# Shaping a minibinder against a DUF4440 protein

Let's begin with a methionine. It sits in a loop just ahead of a pair of glycines, and a nearby helix carries lysines and other polar side chains. This is the site on our target, a DUF4440 domain-containing protein from Bacteroidota.

Here is the target: MKLPGRNNMLLLGLTISLTASAQVSQESELYKTIVELDNTYFTAYNECDMATQAAMYSEDLEFYHDMGGLNTSKEQIIKSIEKNICGKVTRELVEGSVEVHEIPGFGAIEIGMHKFYNNQEPNVASKASKFITVWKNEDSNWKISRVISLHKN

And here is our starting design, an 88-residue minibinder: GEKEIREAENFIKQIEQLIERFPEAREELEPLLEELKEAYEEFVEEMEDEELSEEEKEERLEEFKKRLFELWDEKEDIMMKYDPRFFV

Every structure and binding effect here is computed, and none is measured.

At the start, the binder's helix 3 lies along the target helix from E75 to N84. Its helix 1 reaches target G68 and T72, and its C-terminal tail meets our methionine, M67, while making backbone hydrogen bonds to target H65, S149 and H151. Each round makes one or more substitutions in the best binder so far, which we call the parent.

## The binder's helices and the target's polar helix

Round 1 is F to L at position 69, in helix 3. On this prediction, the substitution would make binding stronger. The phenylalanine rests against target E75, Q76 and K79, while the leucine keeps only E75 and Q76. The pose also shifts. Binder W72 and R21 gain hydrogen bonds to the target backbone at Q76 and M67, respectively, though some packing on target N71 and M67 goes. Perhaps the smaller side chain lets the helices settle better. We carry L69 forward.

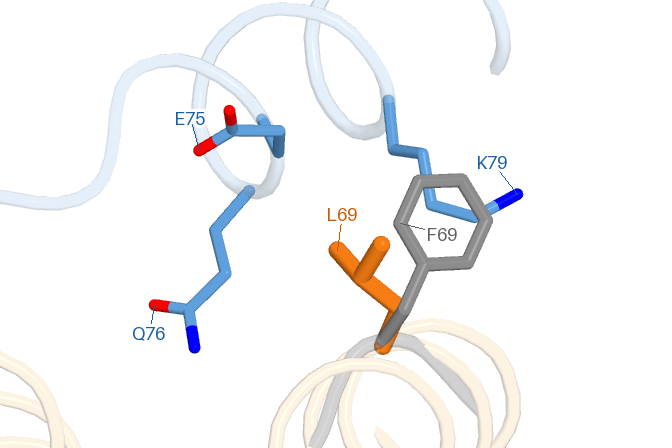
F to L at position 69, with the old binder laid onto the new pose, the old side chain gray, the new one orange, and target E75, Q76 and K79 blue. Each close-up shows one of several predicted models, with close polar atoms joined by dashes; the description keeps to bonds found in a majority of the models.

Round 2 is F to I at position 11, in helix 1. With this variant, the binder is predicted to hold the target far more loosely. F11 only grazes target Q76, yet the variant has no reliable placement. The ring may support the binder's own fold, but the contacts don't explain the loss. F11 stays.

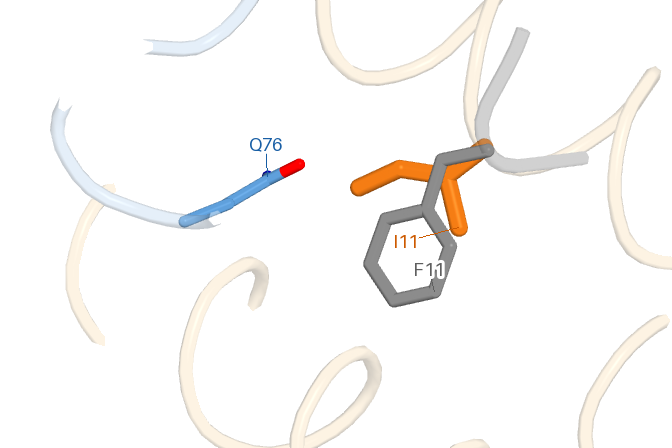
F to I at position 11, beside target Q76.

Round 3 is W to F at position 72, in helix 3. Per the model, binding moves downward from the parent. The tryptophan lies against target Q76 and K79, and hydrogen bonds to S80 and the Q76 backbone. Phenylalanine touches Q76 and S80 but has no ring NH to donate, which probably accounts for the cost. We keep W72.

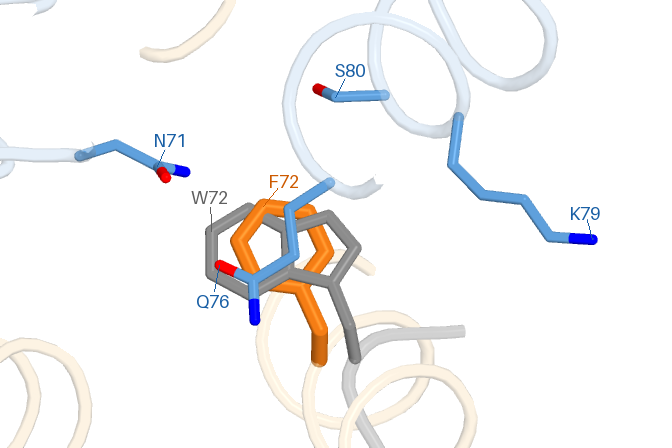
W to F at position 72, with target N71, Q76, K79 and S80.

Round 4 is K to N at position 3, early in helix 1. By this calculation, the change would make binding far weaker. The lysine has only glancing contact with target E59 and T72, so the interface offers little to explain why the variant finds no dependable pose. The parent stands.

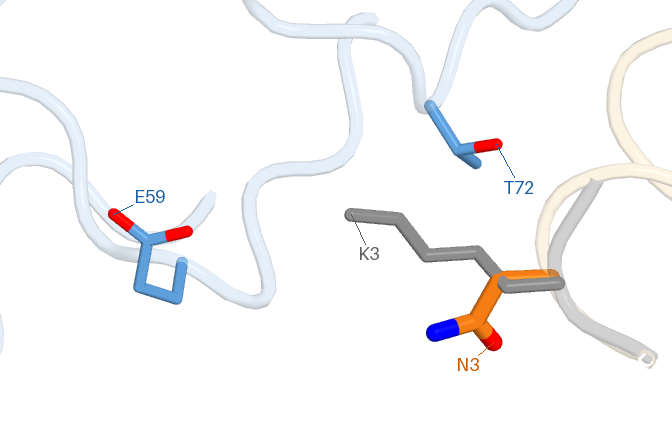
K to N at position 3, with the variant laid onto the parent's pose near target E59 and T72.

Round 5 is D to E at position 77, in helix 3. Once glutamate is in place, the binder is expected to bind much more loosely. The aspartate forms a salt bridge with target K83, and the variant cannot be placed with confidence. Since the charge is unchanged, we might infer that side-chain length matters here. D77 remains.

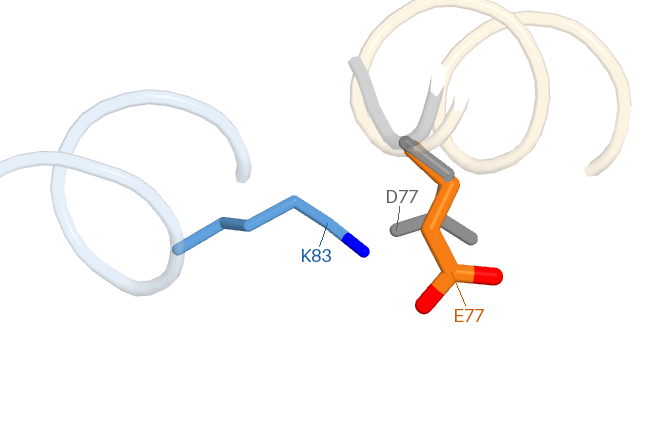
D to E at position 77, beside target K83.

Round 6 is W to H at position 72. Modelled binding drops relative to the parent. Histidine still touches target Q76, but loses the K79 contact and the hydrogen bonds to Q76 and S80. As the pose shifts, binder D73 loses its salt bridge to target K79, and binder R21 moves from the backbone of target M67 to that of D66. Histidine can donate a hydrogen bond, so the larger indole's reach seems to matter too. We stay with tryptophan.

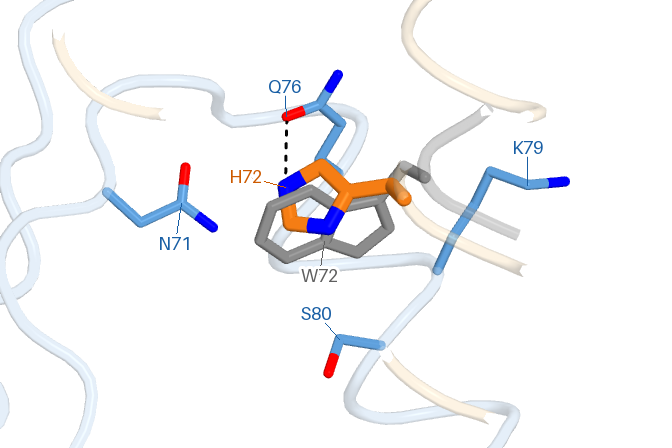
W to H at position 72, with target N71, Q76, K79 and S80.

Round 7 combines K to N at position 3, W to Y at position 72 and D to W at position 77. On this prediction, the set would make binding far weaker. No trustworthy pose emerges. The variant gives up the indole facing target Q76 and S80, along with the charge facing K83. But N3 is already very costly alone, so we can't say what the other substitutions contribute. None is kept.

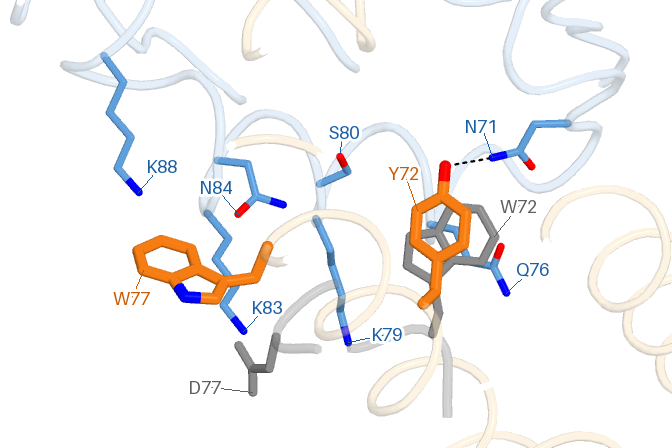
W to Y at position 72 and D to W at position 77, with target N71, Q76, K79, S80, K83, N84 and K88.

## Helix 3 and the tail

Round 8 combines E to D at position 76 and M to Q at position 80, in helix 3, with V to R at position 88, at the tail's tip. With these in place, the binder is predicted to bind more tightly. The shorter D76 preserves the hydrogen bonds to target S80 and N84 and still leans on K83. Binder Q80 hydrogen bonds to target N84, which the methionine only brushes.

At the tip, R88 trades the valine's packing against target Y45, F63 and I81 for I85 and F116, and its backbone bonds to H151 as well as S149. An amide plausibly suits N84, and arginine's long stem can lie against nonpolar groups, but we can't credit any substitution individually. All three go forward.

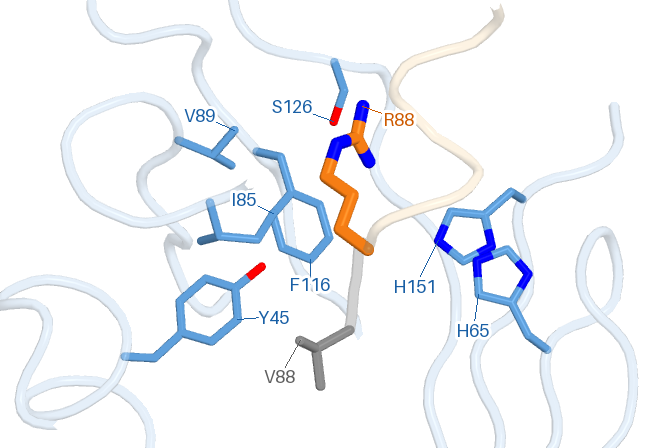
V to R at position 88, with target Y45, H65, I85, V89, F116, S126 and H151.

Round 9 is L to S at position 68, in helix 3. Per the model, binding moves upward from the parent. The leucine scarcely reaches target Q76, and the small, polar serine makes no lasting contact with the target, so the contacts leave this gain unexplained. S68 joins the parent.

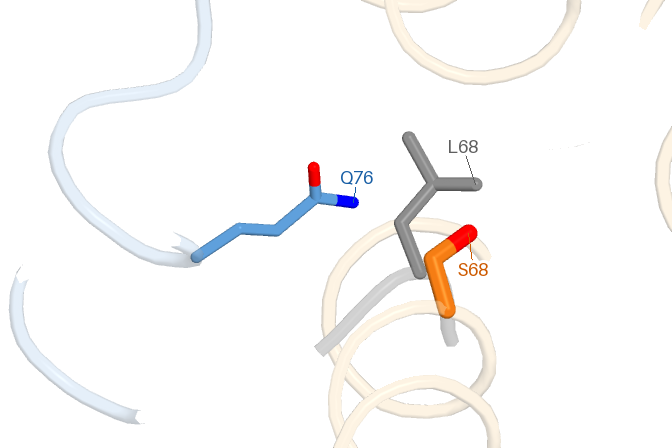
L to S at position 68, near target Q76.

Round 10 brings Q to H at position 14, L to H at position 69 and R to T at position 85. As computed, these would make binding far weaker. In the parent, Q14 in helix 1 bonds to the backbone of target G68, L69 sits against target E75, Q76 and K79, and R85 in the tail bonds to target H65 and H151. The variant has no convincing pose. With changes spread across the interface, we can't assign blame, and we keep none.

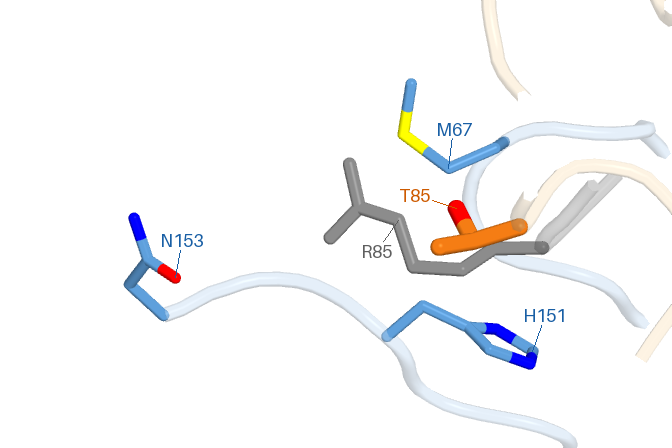
R to T at position 85, with target M67, H151 and N153.

Round 11 is F to Y at position 86, in the tail. With tyrosine there, the binder is expected to hold the target more loosely. The backbone hydrogen bond to target H65 and the contact with G68 survive, but packing against M67 disappears, as does a salt bridge from binder R6 to target E62. The added hydroxyl may fit poorly beside the nonpolar methionine. F86 stays.

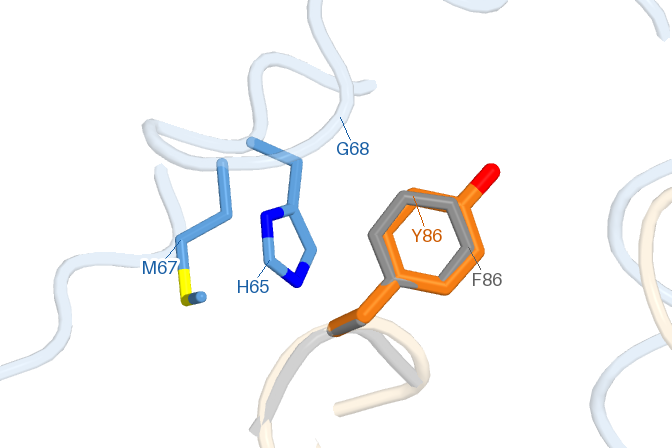
F to Y at position 86, with target H65, M67 and G68.

Round 12 combines R to V at position 21, D to P at position 73 and R to F at position 88. Modelled binding falls far below the parent's. No pose is reliable. Valine removes a positive charge in helix 1 near target K152, which might seem helpful. But proline removes the salt bridge to target K83 and may distort helix 3, while phenylalanine replaces the arginine lying against target F116. The proline is a reasonable suspect, though nothing isolates it. The parent is unchanged.

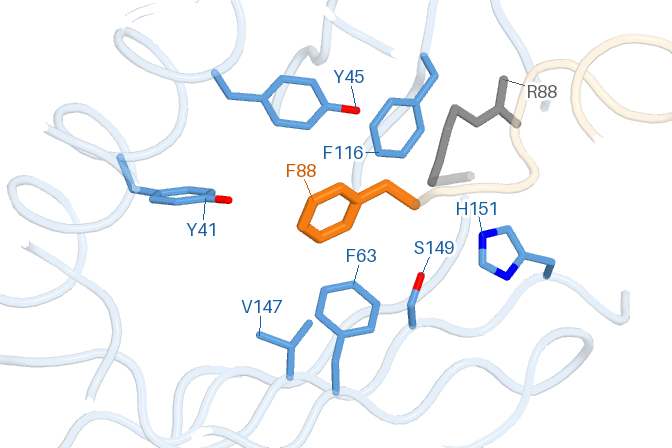
R to F at position 88, with target Y41, Y45, F63, F116, V147, S149 and H151.

## Helices 1 and 3, from target M67 to S80

Round 13 is E to H at position 7, in helix 1. On this prediction, histidine would make binding far weaker. The glutamate rests against target S73, close to the like-charged E75. Removing that repulsion sounds attractive, yet the variant has no credible placement, and the contacts don't tell us why. We retain E7.

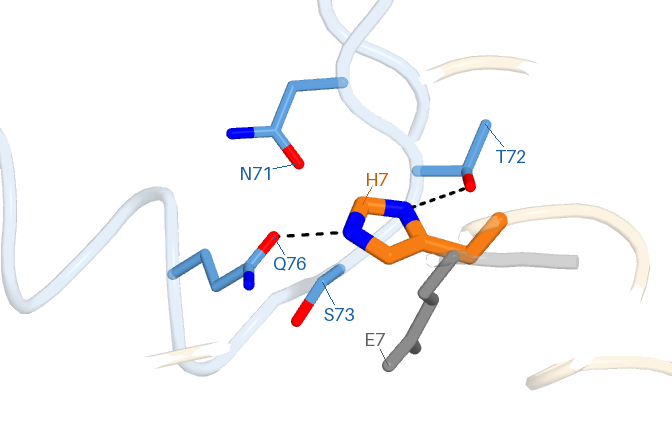
E to H at position 7, with target N71, T72, S73 and Q76.

Round 14 repeats W to F at position 72, now on the current parent. With this change, the binder is predicted to bind far more loosely. Phenylalanine keeps its contact with target Q76 but again loses the hydrogen bonds to S80 and the Q76 backbone. Binder D76 also stops packing against target K83, and new bonds from binder D73 to target K79 and K83 apparently don't compensate. The penalty is larger than in round 3, which suggests that it depends on the surrounding sequence. W72 stays.

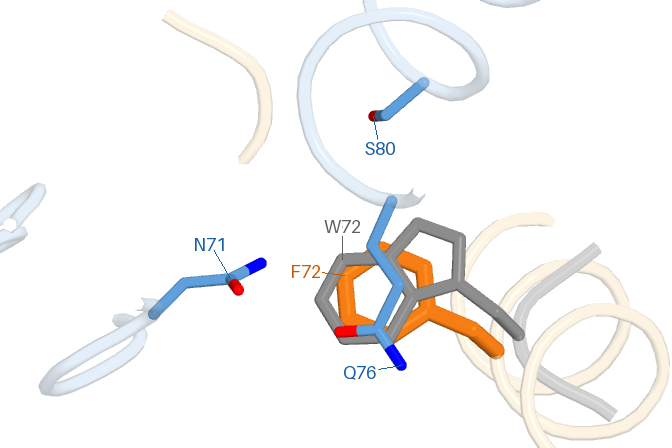
W to F at position 72, with target N71, Q76 and S80.

Round 15 is Q to N at position 17, in helix 1. Per the model, binding moves far above the parent's. The glutamine has no persistent contact with the target, whereas the shorter asparagine hydrogen bonds to the backbone of target G68, a bond that binder Q14 now gives up. Glycine leaves its backbone accessible, and N17 may meet it at a better angle.

Elsewhere, binder F22 settles against target M67, binder F86 packs against target H65, and binder D73 forms a salt bridge with target K79, while the bridge from binder R6 to target E62 goes. The gain may therefore reflect an adjustment across the interface. We keep N17.

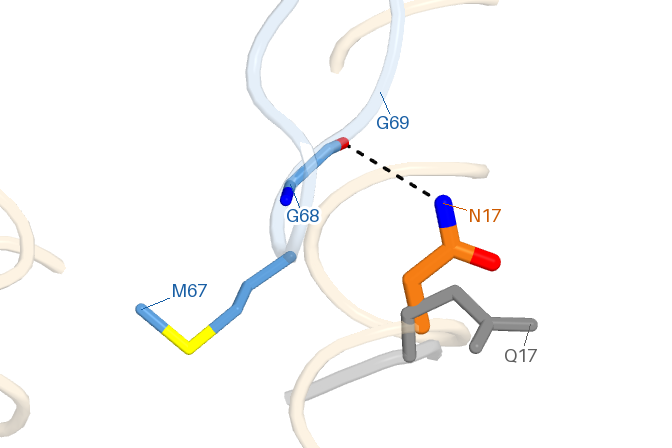
Q to N at position 17, with target M67, G68 and G69.

## The interface as a whole

The best design overall carries N17, S68, L69, D76, Q80 and R88. It has a confidently modelled interface and is predicted to bind far better than the starting design.

Here is its sequence: GEKEIREAENFIKQIENLIERFPEAREELEPLLEELKEAYEEFVEEMEDEELSEEEKEERLEEFKKRSLELWDEKDDIMQKYDPRFFR

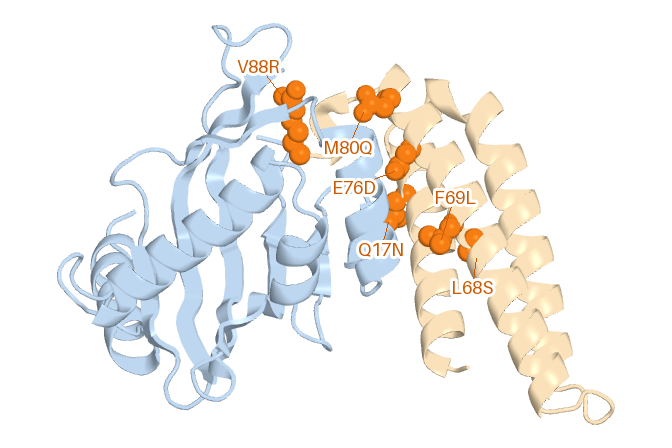
The final complex, with the target pale blue, the binder pale orange, and side chains that differ from the start as orange spheres.

So what does this target want? Along its polar helix, the predictions favor tryptophan at binder position 72, hydrogen bonding to target Q76 and S80, and leucine over phenylalanine at position 69. They favor aspartate at position 77 facing target K83, with binder D73 pairing with target K79. Binder D76 and Q80 offer polar partners to target N84, though their support comes only as a package with R88.

Around the methionine, the predictions favor a short amide at binder position 17 for the backbone of target G68, and a plain phenyl ring at position 86 against target M67. The tail's backbone bonds to target H65, S149 and H151, with binder R88 resting on target F116.

The predictions disfavor smaller rings at binder position 72, a longer acid at 77, a hydroxyl on the ring at 86, and the replacements tried for binder K3, E7 and F11, however modest their contacts look. Above all, they favor polar side chains of a length that fits their partners, since a single methylene can move predicted binding a long way in either direction.